Q: What surface does this minibinder cover on its target, a bacterial nucleotidyltransferase domain-containing protein?

The target sequence is: MNTMPVSEVIEKVADVCKKNGVQRLDLFGSFATGTQTPTSDIDFVVYGCKDLLKLERDLESIDTLRKIDIFDYDSIKNPFLLEDIEKYGKQIY

The starting binder is: NEEFERYYEAVRREYLRLKEEGKIRNIIAAYEYMEEIAEEVNREFPDEEISLELILALFRRVLQ

Co-folded model of the target and the binder:
Amino acid sequence: MNTMPVSEVIEKVADVCKKNGVQRLDLFGSFATGTQTPTSDIDFVVYGCKDLLKLERDLESIDTLRKIDIFDYDSIKNPFLLEDIEKYGKQIY
Amino acid sequence: NEEFERYYEAVRREYLRLKEEGKIRNIIAAYEYMEEIAEEVNREFPDEEISLELILALFRRVLQ
């Protein structure tokens, strides 16, 4: 069974984000800290996204069984999450 | 240590309860409930001095 490597999934997510005008993209959660499992979601934080619904629709074309979660940085208000994004996030671009 | 494992299990139990109730659907929602989880854990161990910093560290472990 052909499954896309996670690194390729991340590259494709980055490409879709760039086409959607996303100014910066971070990994967050288990993939950012290296604690992921075979069933872990891939969590991303996007900066400067104008149309999150369009971005989410465009990301559906990526051929992966993992759930891709997108979080809009400009909408995040929780101070613990903002701190953890800064401390544990991994900037992709 | 055994004390931290009791606290960890309490944090994990509250997290899983909220998840089963459909309140935590992703990592963002989990952070929105972090303070509620901390309050419940402190109620479970009322005679102990459990810092928010420790609960946050345990919360991060649960999310991994």
């Amino acid at each position: 069974m052909n499954t896309m490597p996670v690194s390729e999934v991340i590259e494709k997510v980055a490409d879709v984000c760039k086409k959607n005008g996303v100014q910066r993209l971070d990994l967050f959660g288990s993939f950012a800290t290296g604690t992921q499992t075979p069933t872990s979601d891939i969590d991303f934080v996007v900066y400067g996204c104008k149309d999150l619904l369009k971005l989410e629709r465009d990301l559906e074309s990526i051929d992966t069984l993992r759930k891709i979660d997108i979080f809009d940085y400009d909408s995040i208000k929780n101070p613990f999450l903002l701190e953890d994004i800064e401390k544990y996030g991994k900037q992709i671009y | 240590n055994e004390e931290f494992e009791r606290y960890y299990e309490a944090v994990r139990r509250e997290y899983l309860r909220l998840k089963e109730e459909g309140k935590i659907r992703n990592i963002i929602a989990a952070y929105e409930y972090m303070e509620e989880i901390a309050e419940e854990v402190n109620r479970e161990f009322p005679d102990e001095e459990i810092s928010l910093e420790l609960i946050l560290a345990l919360f991060r472990r649960v999310l991994q």

A: It covers a largely hydrophobic patch formed by the target's Phe28, Phe71, Ile76, Phe80 and Leu81, with Asp84 and Tyr88 alongside. The binder's second and third helices supply most of the contacts. All structures and binding changes here are computed by a model, not measured.

Q: What do the binder edits Asn26His and Arg60Ala do?

A: Predicted binding is sharply reduced, so the start remains the running best. The binder's loop residue Asn26 rests on target Phe71, while its Arg60 touches target Tyr88 and forms a salt bridge with Asp84. Losing that charge pair may hurt, but the edited binder cannot be placed reliably.

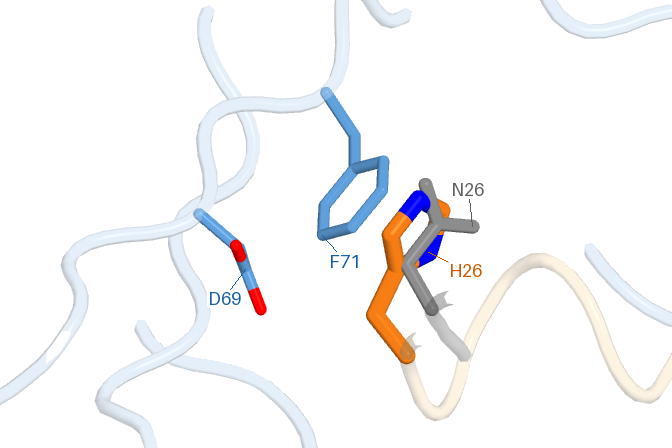
Asn26His is shown near target Asp69 and Phe71, with the old side chain gray, the new one orange and target residues blue. Dashes in these pictures mark polar contacts in a single prediction; the text counts only contacts that most of the models share.

Q: What about Ile27Lys and Ile28Gln, in the second helix?

A: The predicted effect is positive, and this becomes the running best. Both isoleucines make only hydrophobic contacts. Lys27 keeps target Phe71 and adds salt bridges to Asp41, Asp43 and Asp69. Gln28 still touches target Phe71 and Ile76, and hydrogen bonds to Ser75 and the Asp72 backbone. Both seem to combine packing with a well-matched polar tip.

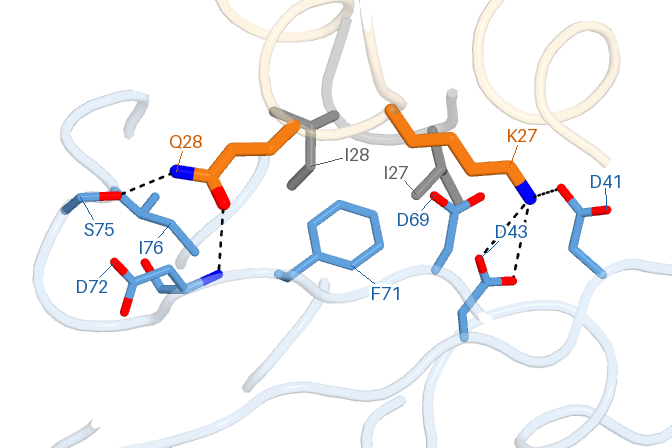
Ile27Lys and Ile28Gln appear with target Asp41, Asp43, Asp69, Phe71, Asp72 and Ser75.

Q: And Tyr31Glu with Gln64Ser?

A: The modelled interaction gets much weaker, with no dependable pose. Binder Tyr31 lies against target Phe71, Asn78 and Leu81 and hydrogen bonds to Asp84, whereas the binder's terminal Gln64 only grazes target Thr35. Glutamate plausibly suits neither the hydrophobic neighbors nor the nearby acid.

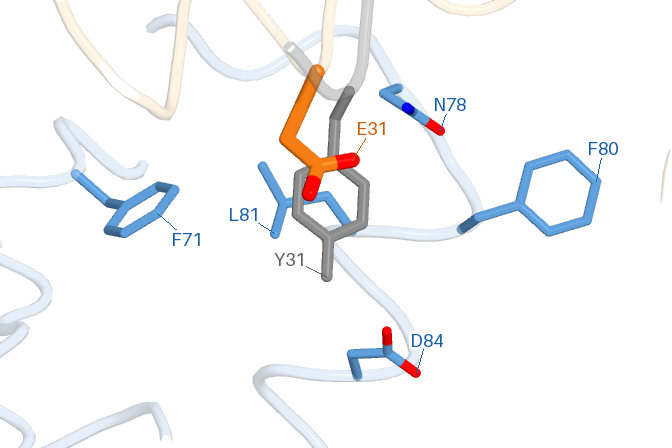
Tyr31Glu is shown among target Phe71, Asn78, Leu81 and Asp84.

Q: How does Met34Leu with Phe59Leu fare?

A: Predicted binding is essentially unchanged, and neither edit is kept. Leucine takes over methionine's contact with target Phe80, and binder position 59 has no lasting target contact either way. Binder Glu32 gains hydrogen bonds to the target backbone at Lys77 and Asn78, without evident benefit.

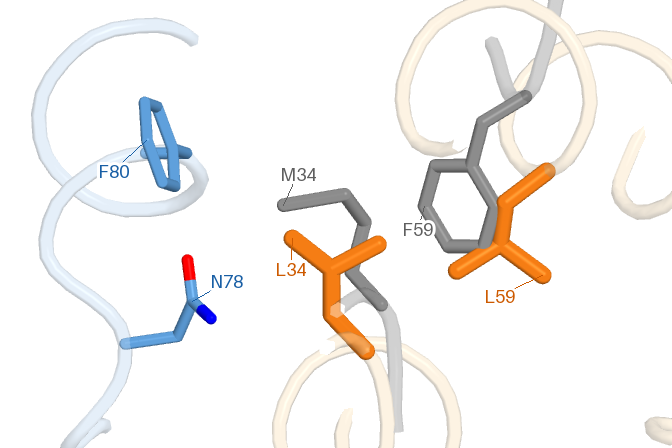
Met34Leu and Phe59Leu are drawn with target Asn78 and Phe80.

Q: What happens with Lys27Ile and Leu52Ala?

A: Predicted binding is reduced. Ile27 touches target Phe28 and Phe71 but cannot form salt bridges, and Ala52 loses leucine's contact with target Phe80. The binder also shifts, and its Gln28 loses its hydrogen bonds. Either edit could contribute.

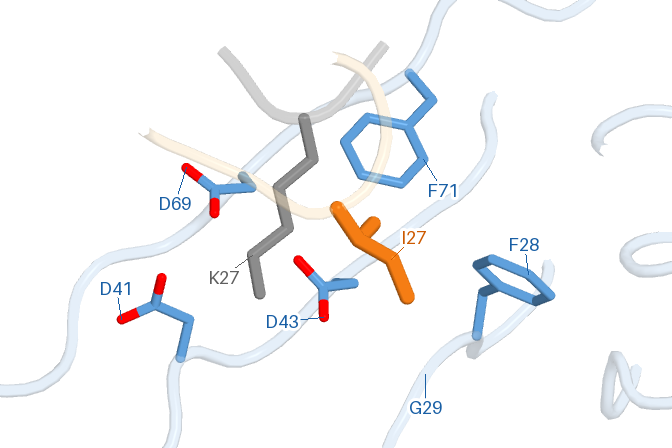
Lys27Ile appears beside target Phe28, Asp41, Asp43, Asp69 and Phe71.

Q: What about Tyr31Ala with Leu52Glu?

A: The predicted effect is strongly negative, and the binder's placement becomes uncertain. Alanine removes the ring that meets target Phe71 and Leu81, while glutamate puts a charge where leucine meets target Phe80. Both probably cost hydrophobic packing.

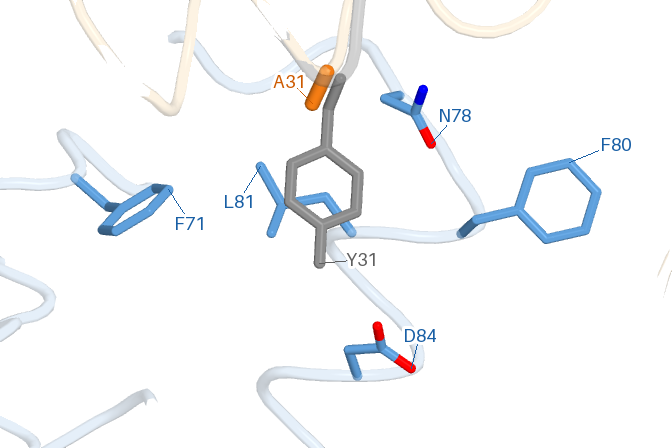
Tyr31Ala is shown with target Phe71, Asn78, Phe80 and Leu81.

Q: And Tyr31Met with Gln64Tyr?

A: The modelled interaction gets weaker. In a shifted pose, Met31 keeps the backbone hydrogen bond to target Asn78 and the contact with Leu81, but loses Phe71 and Asp84. Tyr64 now reaches target Phe28, Leu81 and Asp84, apparently without making up the difference.

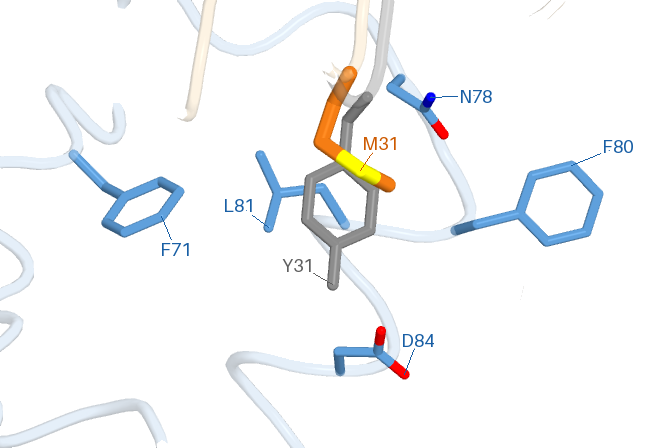
Tyr31Met is drawn among target Phe71, Asn78, Leu81 and Asp84.

Q: Suppose Gln64Tyr comes with Gln28Tyr instead?

A: Predicted binding is greatly reduced, and no trustworthy pose emerges. Binder Gln28 hydrogen bonds to target Ser75 and the Asp72 backbone, an arrangement that a bulky, rigid ring may be unable to copy. The share due to Tyr64 is unknown.

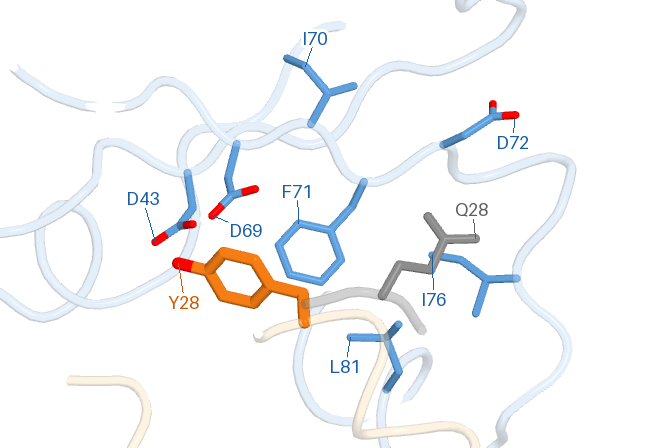
Gln28Tyr, laid onto the earlier design's pose, appears near target Phe71, Asp72 and Ile76.

Q: What do Tyr31Val and Gln64His do?

A: They have a large negative predicted effect, leaving the new contacts unresolved. Short, branched valine probably cannot span target Phe71, Asn78 and Leu81 as tyrosine does. Binder Gln64 has little contact to lose, although histidine could bring its own penalty.

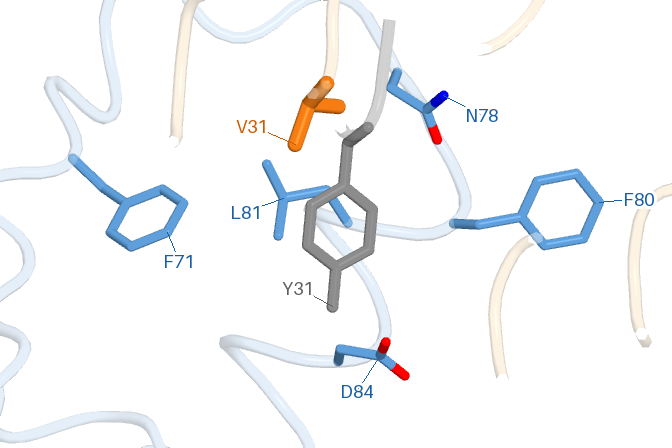
Tyr31Val is shown against target Phe71, Asn78, Leu81 and Asp84.

Q: How about Lys27His with Glu32Val?

A: Predicted binding stays about the same, so the running best stands. His27 replaces the salt bridges with hydrogen bonds to target Asp43 and Asp69 and still touches Phe71, suggesting that another polar partner can serve here. Binder position 32 only brushes the target before and after.

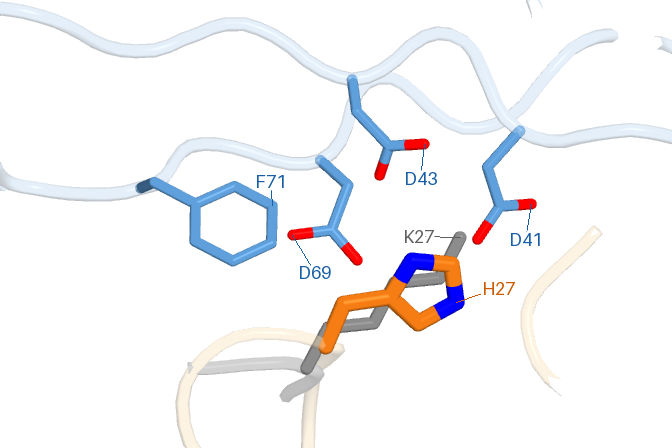
Lys27His appears with target Asp41, Asp43, Asp69 and Phe71.

Q: And Lys27Tyr with Tyr31Phe?

A: The modelled interaction gets far weaker, with no reliable placement. Tyr27 removes the positive charge facing the target's aspartates, and Phe31 keeps a ring but lacks the hydroxyl for bonding to target Asp84. The pair does not show that this hydroxyl matters by itself.

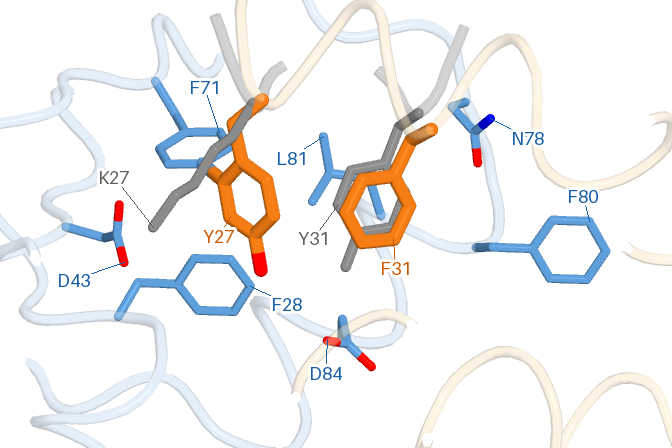
Lys27Tyr and Tyr31Phe are drawn with target Phe28, Asp43, Phe71 and Asp84.

Q: What if Lys27Tyr is paired with Tyr31Leu?

A: Again predicted binding is much reduced, and the pose is uncertain. Leucine is hydrophobic but offers no flat ring to target Phe71 and Leu81. Since this design and the previous one share Tyr27, a poor fit among the target's aspartates could account for both.

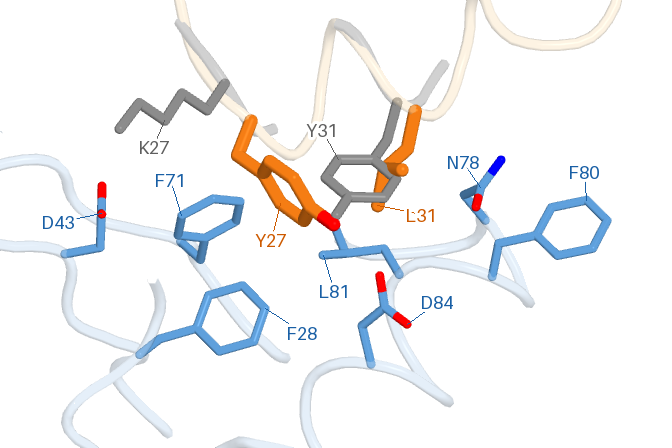
Lys27Tyr and Tyr31Leu, laid onto the earlier design's pose, appear with target Asp43, Phe71 and Leu81.

Q: What comes of Lys27Glu with Gln28Tyr?

A: The predicted effect is heavily negative. There is no credible pose to inspect, but Glu27 would probably repel target Asp41, Asp43 and Asp69, while Tyr28 removes the amide that bonds to target Asp72 and Ser75.

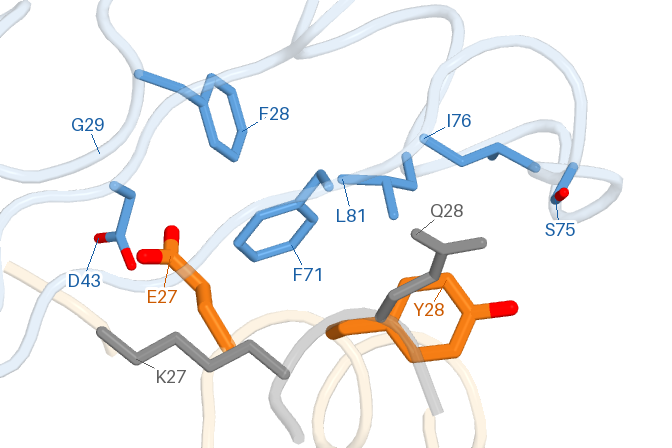
Lys27Glu and Gln28Tyr are shown near target Asp43, Phe71, Ser75 and Ile76.

Q: What about Glu53Arg and Leu56Ser, in the third helix?

A: Predicted binding is improved, and both edits join the running best. Glu53 has no stable target contact, whereas Arg53 lies against target Phe80 and forms a salt bridge with Glu83. Ser56 retains leucine's contact with Phe80. Binder Arg60 also picks up target Tyr88, while binder Tyr31 loses its bond to target Asp84. Arginine's reach and charge are a plausible cause, though the edits are not separated.

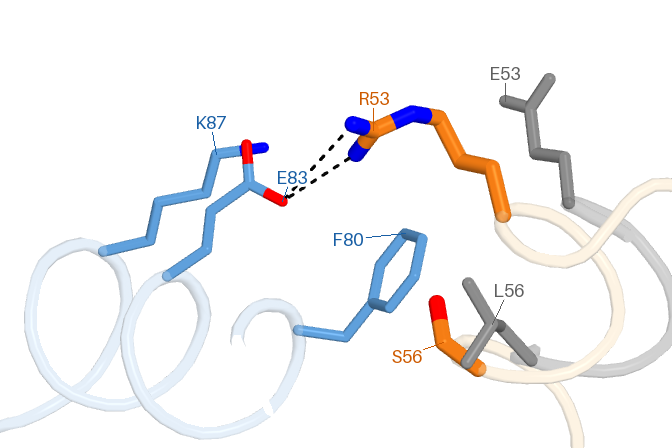
Glu53Arg and Leu56Ser appear beside target Phe80, Glu83 and Lys87.

Q: And Gln28Ala with Arg53Glu?

A: The modelled interaction gets weaker. Ala28 keeps only target Phe71, giving up Ile76 and the hydrogen bonds, and Glu53 loses target Phe80 and Glu83. Binder Tyr31 and Glu35 gain contact with Phe80, which seems insufficient compensation.

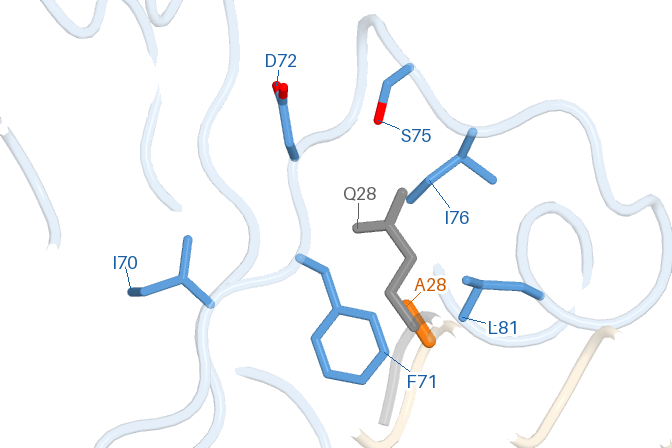
Gln28Ala is drawn with target Phe71, Asp72, Ser75 and Ile76.

Q: How do Gln28Asn and Met34Thr fare?

A: Predicted binding is steeply reduced, and the binder has no well-defined position. Asparagine keeps the amide but may be too short to reach target Asp72 and Ser75. Threonine, smaller and more polar than methionine, may cover target Phe80 poorly.

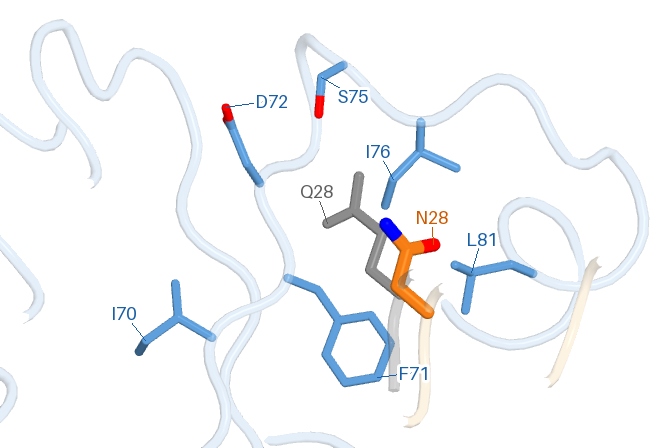
Gln28Asn is shown near target Phe71, Asp72, Ser75 and Ile76.

Q: What happens with Tyr15Leu and Glu32Asp?

A: The modelled interaction gets stronger, making this the running best. Neither binder position 15, in the first helix, nor 32, in the second, holds a consistent target contact before or after. The contacts do not explain the gain.

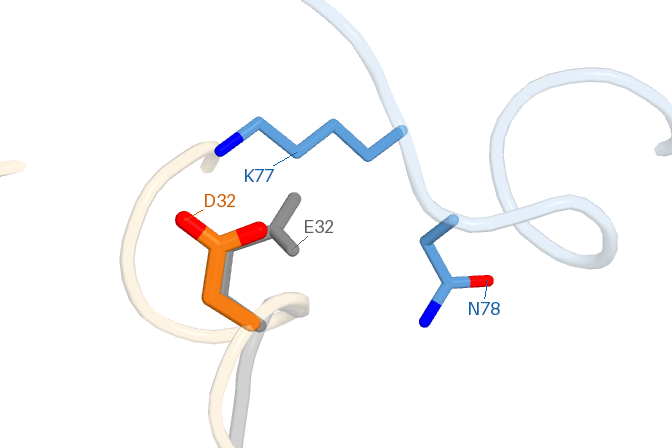
Glu32Asp appears with target Lys77 and Asn78.

Q: And Met34Leu with Glu48Asp?

A: The predicted effect is strongly negative. Leu34 touches target Phe80 as methionine does, and binder loop position 48 stays out of contact, so the contacts offer no explanation. Met34Leu also appears in an earlier, neutral design, which cautions against blaming leucine alone.

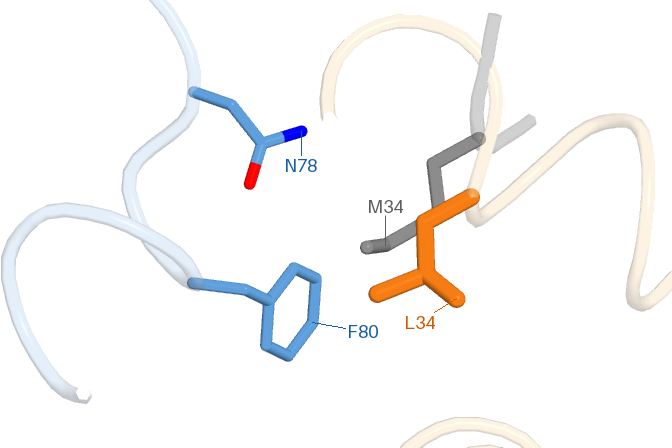
Met34Leu is drawn beside target Asn78 and Phe80.

Q: Which design is best overall?

A: The one carrying Tyr15Leu, Ile27Lys, Ile28Gln, Glu32Asp, Glu53Arg and Leu56Ser. Its predicted binding is greatly improved over the start, and its interface is modelled with confidence.

Its sequence is: NEEFERYYEAVRRELLRLKEEGKIRNKQAAYDYMEEIAEEVNREFPDEEISLRLISALFRRVLQ

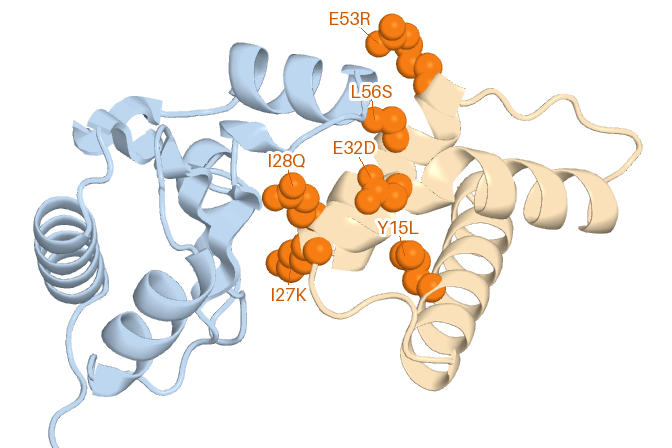
The final complex shows the target in pale blue and the binder in pale orange, with side chains that differ from the start as orange spheres.

Q: So what does this target want from a binder?

A: The predictions favor side chains that lie along its aromatic residues and end in matching polar groups. On the second helix, that means Lys27 for the target's Asp41, Asp43 and Asp69, with histidine a possible substitute, and Gln28 for target Ser75 and the Asp72 backbone. They also favor binder Tyr31 against target Asn78 and Leu81. Every design replacing it fares worse, although its bond to target Asp84 appears dispensable.

Target Phe80 is covered by binder Met34, Leu52, Arg53 and Ser56, while binder Arg53 and Arg60 pair with target Glu83 and Asp84, respectively.

Because the edits come in pairs, these individual preferences remain inferences. With that caution, the predictions argue against acids at binder positions 27, 31, 52 and 53, tyrosine at 27 or 28, and shorter side chains at 28, 31, 52 or 60.